# Fitting an antibody to the strands and loops of a DUF503 protein

A protein surface built from β-strands poses a mixed chemical problem. Exposed backbone needs precisely placed hydrogen-bond partners, while nonpolar side chains must be covered without stranding their charged neighbours. Here an antibody Fv meets such a site on a bacterial DUF503 domain-containing protein. Every structure and every effect on binding is a computer model's judgement, not a measurement.

Target sequence: MIIGVLTLDFFLAYSHSLKEKRRFINSFIGRIQHRFNVSVSEVDFQDSWQRARIAVALVNSEGSMVRQVMDKILAEANDYPEAVLSGHKLDLY

Starting design: VH: QVQLQESGPGLVKPSETLSLTCTVSGGSISSGFRTWIRQPPGKGLEWIGYINPKGFTIYNPSLKSRVTISVDTSKSQFSLKLSSVTAADTAVYYCATLSNRGVKYGLTMDVWGHGTTVTVSS VL: DIQMTQSPSSVSASVGDRVTITCRASQGIESYLAWYQQKPGKAPKLLIYAYDKLDSGVPSRFSGSGSGTDFTLTISSLQPEDFATYYCQQFFGPPITFGQGTKVEIK

Structure prediction before any mutation:
């Protein structure tokens, strides 16, 4: 059993309220959940207008499958408009 | 090996627009982020802003009303325009690449141009 | 804005000395810190990214450490080519900000 956790840190340069941040969060999480069979949630910086930390979790019998899915999700995150992917980390358990 | 070279006028009159171009050569940039930094004589580094491959810009709030960064991918160039300059805008101007190096690395400026001196004087 | 404060402003040292430069962020920046070296008349050069990782080709006498708000650049045995000004930089949040610099001088 392999558990993958991808942590994504975003900076939202043009967010001026928690409402604008929630629009980004909902859009990103919804997009990922629609396209991939993963668990995804905001896990830190809930009180910041301009920062988000989002975690993505996936379980599979093969680590290569976990990496392939997470690489696709990372590519989505890196190309998302009006957000800067400032860091990421993939942990396997 | 990626190389960056700044070009543009070294002397600009007060109230005019400073305009610089950064030419990228020697291969691919490791990320799509392109940035400008300046350094006044004898002082530290000041970030001006950056532009990503999709044209999304972030500017230093202290300069935001006067700065425009743009990219011309057909010429492998990106540019800086800073309007309404004063003597305080005299500095060495650098272009640099920002790359995302993965896990908790943040964005770093790993390739720099040689710098070009811009003097604002009557 | 996240302010970065370096200390000392300058240090005089001899070849072979251990040199330590500190950088403090006005708020937690996790691992989003880089160190640059700048020699007179030259562009800055990246030394360390992600607070403790050496860029390719950087000698092992350079090291970074720290966490949260407090970070340190160490040169274990100063060499003649290490006399320069050193800057820390954060990208935890725009604007990108630099420390004011630390000049490492001979003597």
């Amino acid at each position: 059993m392999i558990i993958g956790v991808l942590t994504l840190d975003f900076f939202l340069a043009y967010s001026h309220s928690l409402k604008e941040k929630r629009r980004f969060i909902n859009s990103f999480i919804g997009r990922i959940q629609h396209r991939f069979n993963v668990s995804v949630s905001e896990v830190d910086f809930q009180d910041s207008w301009q920062r988000a930390r989002i975690a993505v979790a996936l379980v599979n019998s093969e680590g290569s499958m976990v990496r392939q899915v997470m690489d696709k999700i990372l590519a989505e995150a890196n190309d998302y408009p009006e957000a800067v992917l400032s860091g990421h980390k993939l942990d396997l358990y | 090996q990626v190389q960056l070279q700044e070009s543009g006028p070294g002397l600009v009159k007060p109230s005019e627009t400073l305009s610089l171009t950064c030419t990228v050569s020697g291969g691919s940039i490791s990320s799509g982020f392109r940035t400008w930094i300046r350094q006044p004589p004898g002082k530290g580094l000041e970030w001006i802003g950056y532009i990503n491959p999709k044209g999304f810009t972030i500017y230093n709030p202290s300069l935001k009303s006067r700065v425009t960064i743009s990219v011309d991918t057909s010429k492998s160039q990106f540019s800086l325009k800073l309007s309404s300059v004063t003597a305080a805008d005299t500095a060495v101007y650098y272009c640099a690449t920002l790359s995302n190096r993965g896990v908790k690395y943040g964005l770093t400026m790993d390739v720099w141009g040689h710098g070009t001196t811009v003097t604002v004087s009557s | 804005d996240i302010q970065m404060t370096q200390s000392p402003s300058s240090v005089s040292a001899s070849v072979g000395d251990r040199v330590t430069i500190t950088c403090r962020a006005s708020q937690g920046i996790e691992s989003y810190l880089a160190w640059y070296q700048q020699k007179p008349g030259k562009a800055p050069k990246l030394l360390i990214y992600a607070y403790d990782k050496l860029d390719s080709g950087v000698p092992s006498r350079f090291s970074g450490s720290g966490s949260g708000t407090d970070f340190t650049l160490t040169i274990s045995s100063l060499q003649p080519e290490d006399f320069a000004t050193y800057y820390c930089q954060q990208f935890f949040g725009p604007p990108i900000t630099f420390g004011q610099g630390t000049k490492v001088e001979i003597k």

Numbering runs sequentially along each chain instead of following an antibody scheme. Binder residues are marked heavy or light, and all others belong to the target.

At the start, CDR-H3 pairs its backbone with target S86 and H88, while CDR-H2 lies against A13, Y14 and V84. The light chain covers D9, F11, F45 and R51. Each trial modifies the running best, and only improvements are carried forward.

## CDR-H2 and CDR-L1, beside Y14 and D9

Trial 1 makes heavy F56D, and with it in place the binder is predicted to match the starting design. The phenylalanine rests on Y14, whereas the aspartate lies against P81. Heavy K54 also gains a salt bridge to D79, and light Y32 a hydrogen bond to R53. These may offset the lost aromatic contact, but the mutation is not kept.

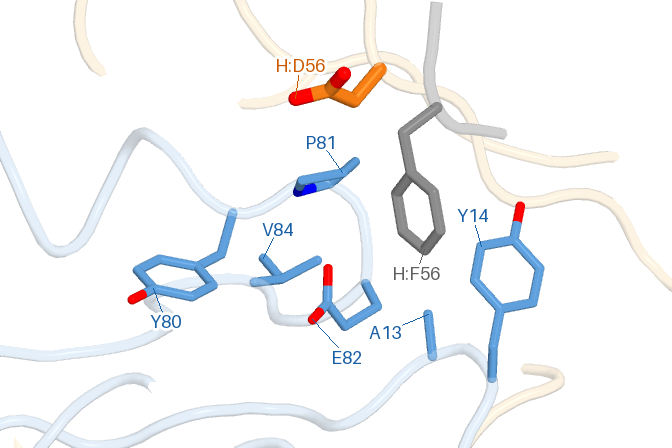
Heavy F56D, with the old side chain in gray, the new one in orange and target residues including Y14 and P81 in blue. These views use one predicted model apiece and draw its polar contacts as dashes; a bond that most other predictions lack is treated as absent in the text.

In trial 2, introducing heavy F56L, heavy I58L and light Y32K is expected to lower binding. Beforehand, the two heavy residues touch Y14 and A13, while the tyrosine hydrogen-bonds to D9 and covers S86 and G87. The variant cannot be placed reliably on the target, so its contacts offer no explanation.

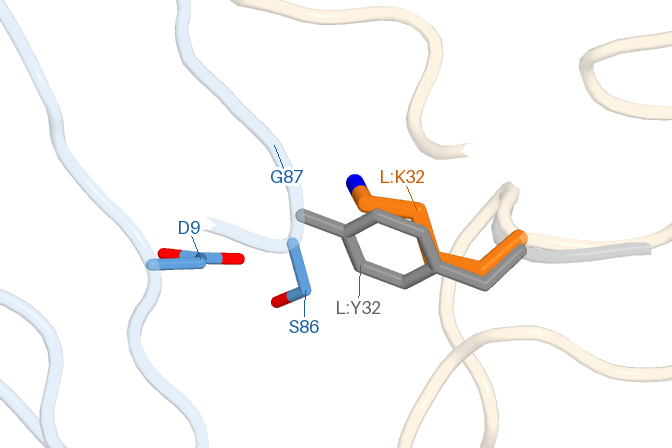
Light Y32K near D9, S86 and G87, with the variant laid onto the earlier design's pose.

## CDR-H3 along H88, with CDR-L3 alongside

Trial 3 combines heavy V103N, heavy K104Y and light G93D, and the model says they strengthen the interface. The binder shifts, and backbone pairing with H88 passes from heavy position 103 to heavy Y104. Heavy G102 also bonds to H88, heavy Y105 reaches K89, and heavy K54 pairs with D79. Light D93 forms a salt bridge with R51, which the glycine only grazed. With so much moving, no single mutation can take the credit. All three are kept.

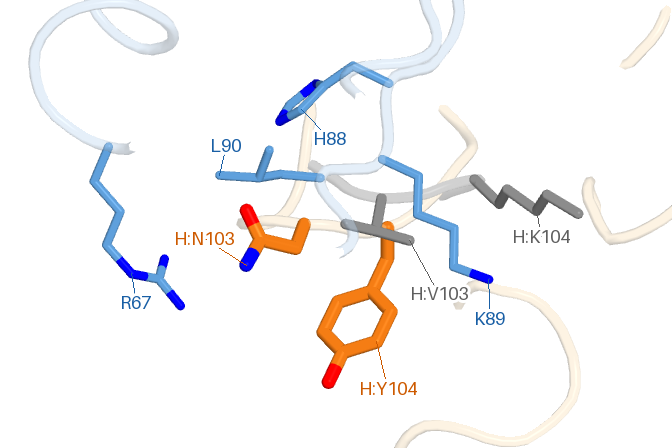
Heavy V103N and K104Y beside R67, H88, K89 and L90.

In trial 4, introducing heavy G102Y and Y104R into the binder leaves its predicted affinity about the same. Heavy Y102 trades the glycine's bond to H88 for a hydrogen bond to D71 and contact with L74 and L90. Heavy R104, however, loses the backbone pairing with H88 and brings a positive charge close to K89. A gain and a penalty may be cancelling, and neither mutation is retained.

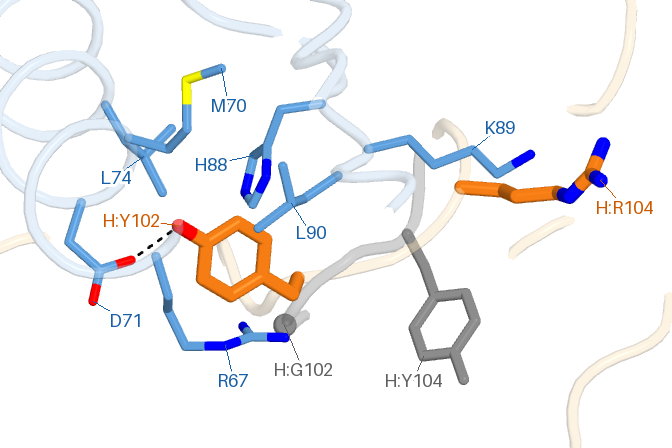
Heavy G102Y and Y104R among D71, L74, H88, K89 and L90.

With trial 5's heavy Y105F and light P94M in place, the binder is predicted to outbind the running best. Heavy F105 keeps the ring's contacts with D9, G87 and K89 and also presses on T7 and H88, though its backbone bond to H88 disappears. Light M94 touches F11, as the proline did. Shedding a hydroxyl may make the ring easier to bury, and flexible methionine may fit F11 better. Both go forward.

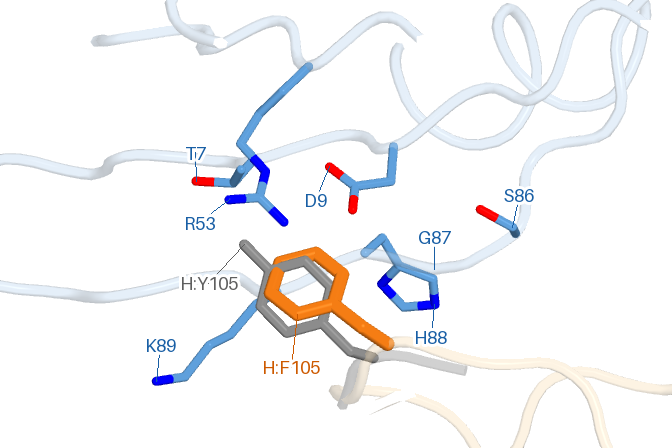
Heavy Y105F against T7, D9, G87, H88 and K89.

## Around V84 and S86

In trial 6, introducing heavy F56I is expected to leave binding intact. Isoleucine keeps the contacts with Y14 and E82 but gives up P81, while heavy K54 settles against D79. An aromatic ring again seems dispensable here. The running best is unchanged.

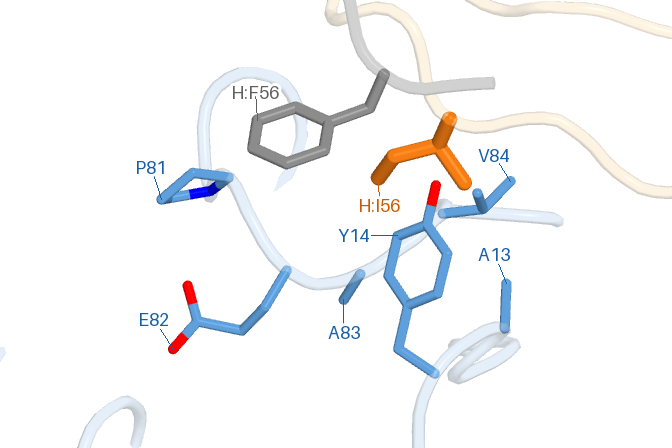
Heavy F56I near Y14, P81, E82 and V84.

Trial 7 tests light Y32W, which the model says weakens the interface. Tryptophan still lies on D9 and S86, but the hydrogen bond to D9 is gone. Covering a carboxylate without giving it a partner is generally costly, which may explain the preference for tyrosine.

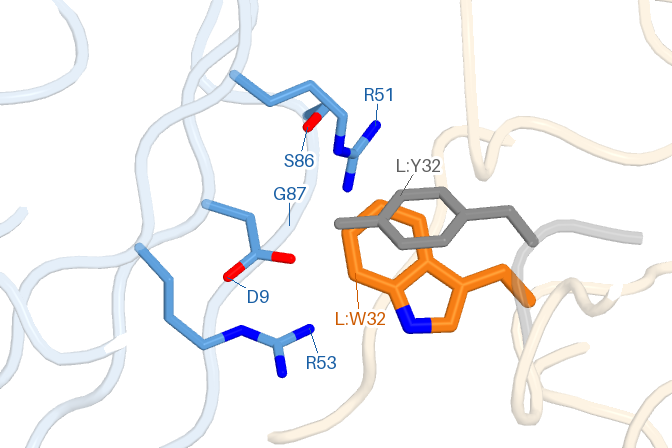
Light Y32W beside D9, R53 and S86.

In trial 8, introducing heavy G106Y into the binder lowers its predicted affinity. Glycine pairs its backbone with that of S86, whereas tyrosine finds no lasting contact. Heavy F105 also loses T7 and K89, and light Y32 loses S86. Having no side chain probably lets glycine bring the loop close to the strand.

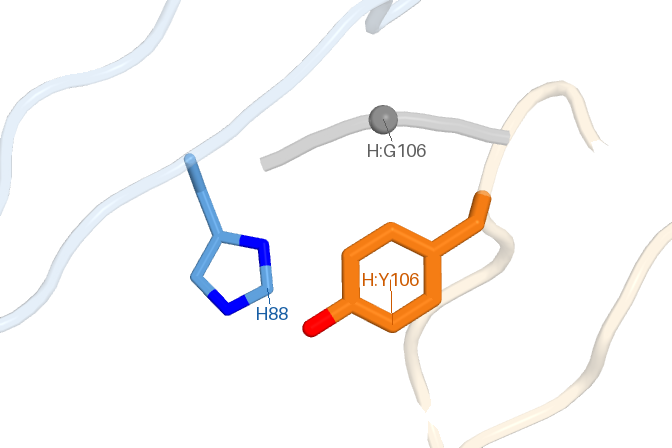
Heavy G106Y near H88, with the old binder laid onto the new pose.

## The helix bearing D71 and N78

Trial 9 makes heavy G102Y alone, and the modelled binder appears to outbind the running best. Tyrosine reaches the helix, offering its hydroxyl to D71 and its ring to L74. The glycine's bond to H88 goes, but heavy N103 gains one. The mutation is kept. This suggests that heavy Y104R masked a benefit in trial 4, although the surrounding design has since changed.

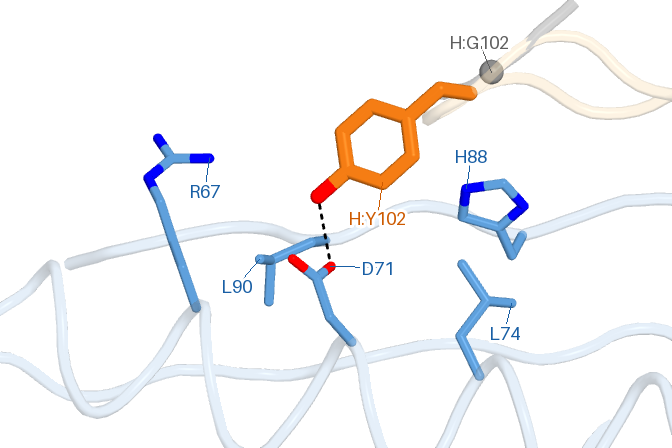
Heavy G102Y among D71, L74, H88 and L90.

In trial 10, introducing heavy N52R, R101N and G106W is expected to lower binding. Heavy R52 gains hydrogen bonds to the backbone of N78, Y80 and A83, where asparagine only brushed P81. Heavy position 101 stays marginal. Heavy W106, however, loses the S86 pairing, and neighbouring contacts with V84, L85 and L74 also vanish. Given trial 8, replacing the glycine is the likeliest cause.

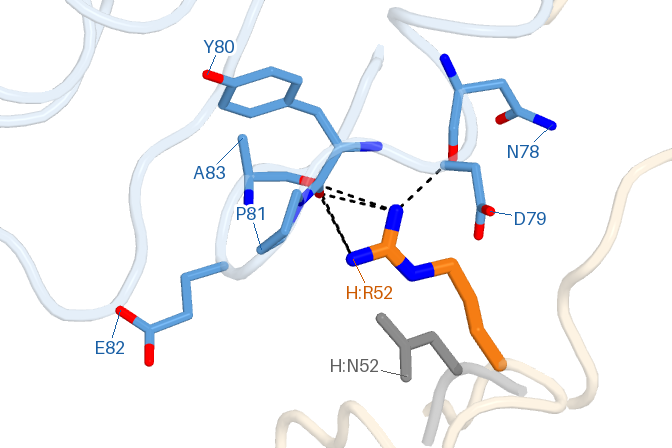
Heavy N52R beside the target stretch from N78 to A83.

## From F45 across to D79 and the helix

Trial 11 brings heavy Y50D, heavy Y104F and light F92G, and the model says they weaken the interface. Heavy F104 preserves the backbone bond to H88, and light G92 the one to R51. What disappears is side-chain packing, by heavy Y50 on V84 and by light F92 on F45 and R51. Losing either ring could account for the result.

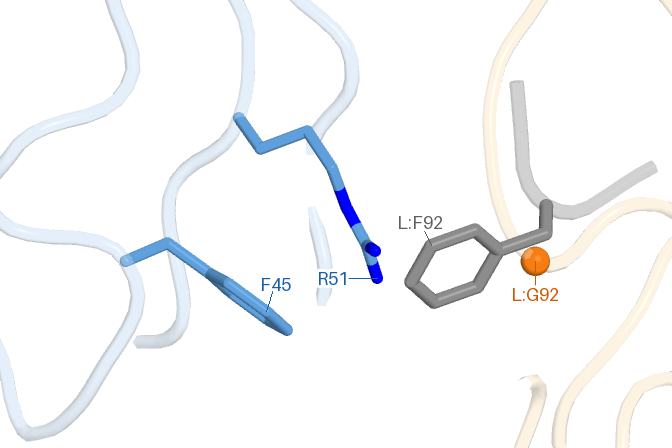
Light F92G next to F45 and R51.

In trial 12, introducing heavy P53K, F56I and N100I with light F91S raises the binder's predicted affinity. Heavy I100 exchanges a hydrogen bond to the L85 backbone for packing against L85 and S86. Heavy I56 trades P81 for V84, which light S91 no longer reaches, and heavy I58 picks up F11. Heavy K53 merely skims D79, while the salt bridge from heavy K54 is lost. Better nonpolar fit along the strand is a plausible reason, though heavy F56I alone was neutral earlier. All four are kept.

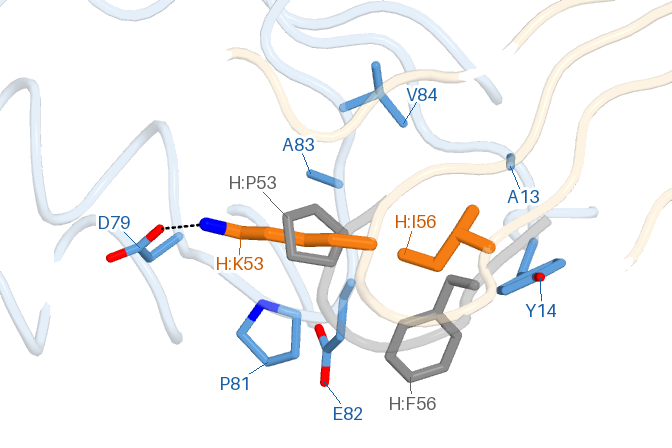
Heavy F56I and P53K near Y14, D79, E82 and V84.

With trial 13's heavy F33N, N52T and K54R in place, the binder is predicted to surpass the running best. Heavy position 33 lets go of V84, and heavy T52 takes up that contact. Heavy R54 lies along D79 and forms a salt bridge where lysine was hardly engaged. Arginine's broad, charged tip suits a carboxylate, but its contribution is not isolated. The three go forward together.

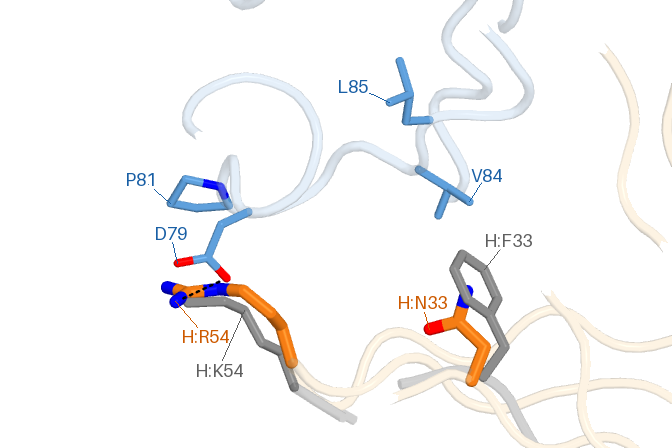
Heavy K54R and F33N with D79, P81, V84 and L85.

In trial 14, introducing heavy Y102R is expected to leave binding much as it is. Arginine turns the hydrogen bond with D71 into a salt bridge but gives up L74. The exchange seems roughly even, and tyrosine stays.

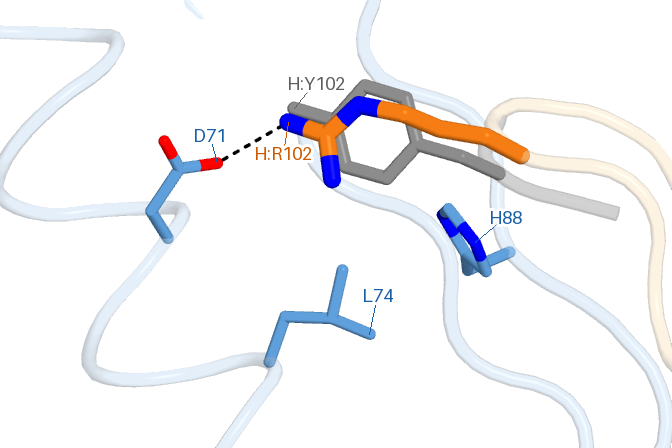
Heavy Y102R near D71, L74 and H88.

Trial 15 combines heavy T52S with two reversions, heavy I100N and light S91F, and the model says the interface weakens. Serine lacks threonine's methyl group and loses V84. Heavy N100 recovers its bond to the L85 backbone but surrenders packing from L85 to G87, while light position 91 makes no stable contact either way. The loss of nonpolar contact probably outweighs the regained bond.

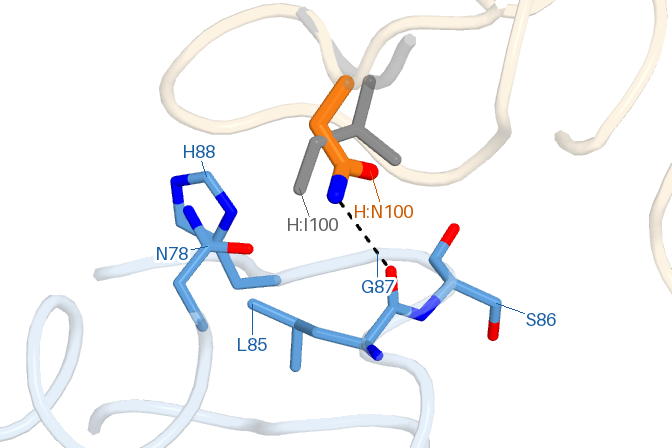
Heavy I100N beside L85, S86 and G87.

## Around F11 and the neighbouring strand

In trial 16, introducing heavy K53P, heavy R101S and light M94P into the binder lowers its computed affinity. Heavy position 53 loses only glancing contact with N78 and D79, heavy position 101 still grazes H88, and light position 94 still meets F11. These small differences do not explain the drop.

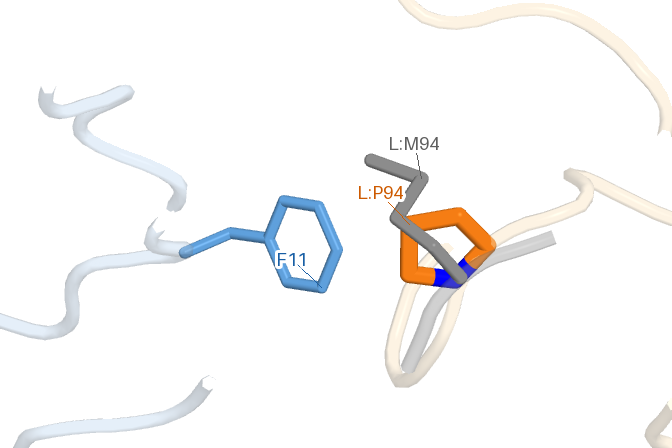
Light M94P next to F11.

With trial 17's light P95H in place, the binder is predicted to outbind the running best. Neither proline nor histidine holds a contact with the target. Next door, however, light M94 gains A13 and Q50, while heavy I58 releases F11. Removing proline's backbone constraint may let CDR-L3 seat the methionine better. The mutation is kept.

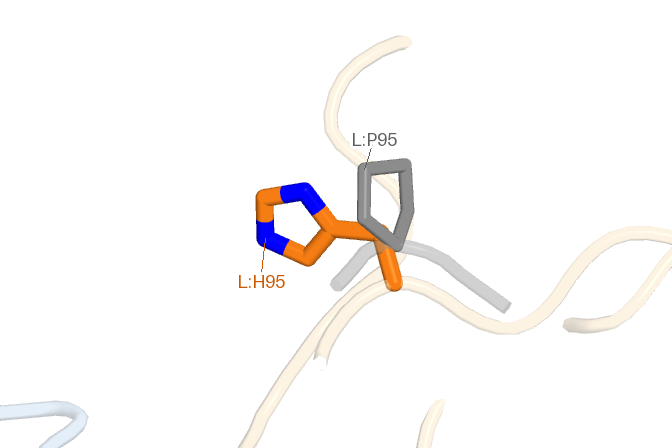
Light P95H, with no target residue close enough to be drawn.

Trial 18 makes heavy R54Y, F105L and L107F, which the model says weaken the interface. Heavy F107 extends from S86 to F11 and V84, but heavy L105 loses T7, D9 and K89, and light Y32 loses S86. Heavy Y54 adds P81 yet replaces the D79 salt bridge with a hydrogen bond. The losses seem to outweigh the added packing, though the blame cannot be divided.

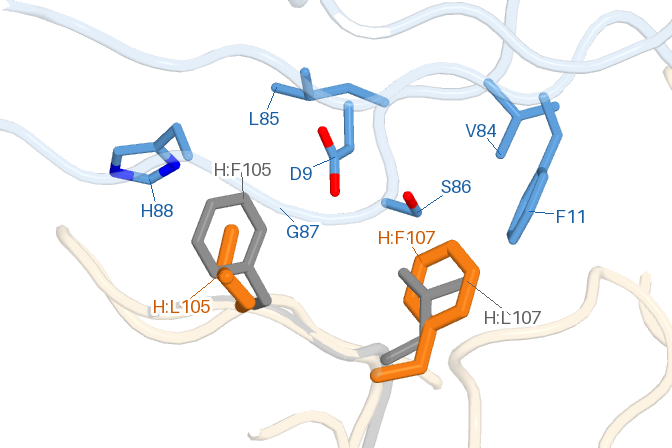
Heavy F105L and L107F near D9, F11, V84, S86, G87 and H88.

## The interface as a whole

The overall best is the design from trial 17, predicted to bind far better than the start and with a confidently modelled interface. It carries heavy F33N, N52T, P53K, K54R, F56I, N100I, G102Y, V103N, K104Y and Y105F, plus light F91S, G93D, P94M and P95H.

Final design: VH: QVQLQESGPGLVKPSETLSLTCTVSGGSISSGNRTWIRQPPGKGLEWIGYITKRGITIYNPSLKSRVTISVDTSKSQFSLKLSSVTAADTAVYYCATLSIRYNYFGLTMDVWGHGTTVTVSS VL: DIQMTQSPSSVSASVGDRVTITCRASQGIESYLAWYQQKPGKAPKLLIYAYDKLDSGVPSRFSGSGSGTDFTLTISSLQPEDFATYYCQQSFDMHITFGQGTKVEIK

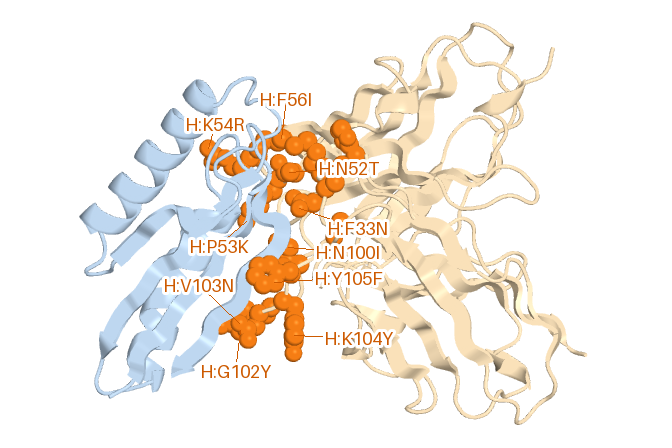
The final complex, with the target in pale blue, the binder in pale orange and side chains that differ from the start as orange spheres.

The predictions favor a CDR-H3 that pairs its backbone with the target strand, through heavy position 104 at H88 and a glycine at heavy 106 beside S86. Single mutations also support tyrosine at light 32 for D9, tyrosine or arginine at heavy 102 for D71, and histidine over proline at light 95.

Combined mutations point, less certainly, to isoleucine at heavy 100, phenylalanine at heavy 105 and light 92, and methionine at light 94. They also favor surrounding V84 with heavy Y50 and T52 and meeting D79 with heavy R54. Heavy position 56 is comparatively tolerant.

The predictions argue against bulk at heavy 106, covering D9 without a hydrogen bond, and stripping the rings that rest on F45 or T7. A positive charge beside K89 is probably best avoided too.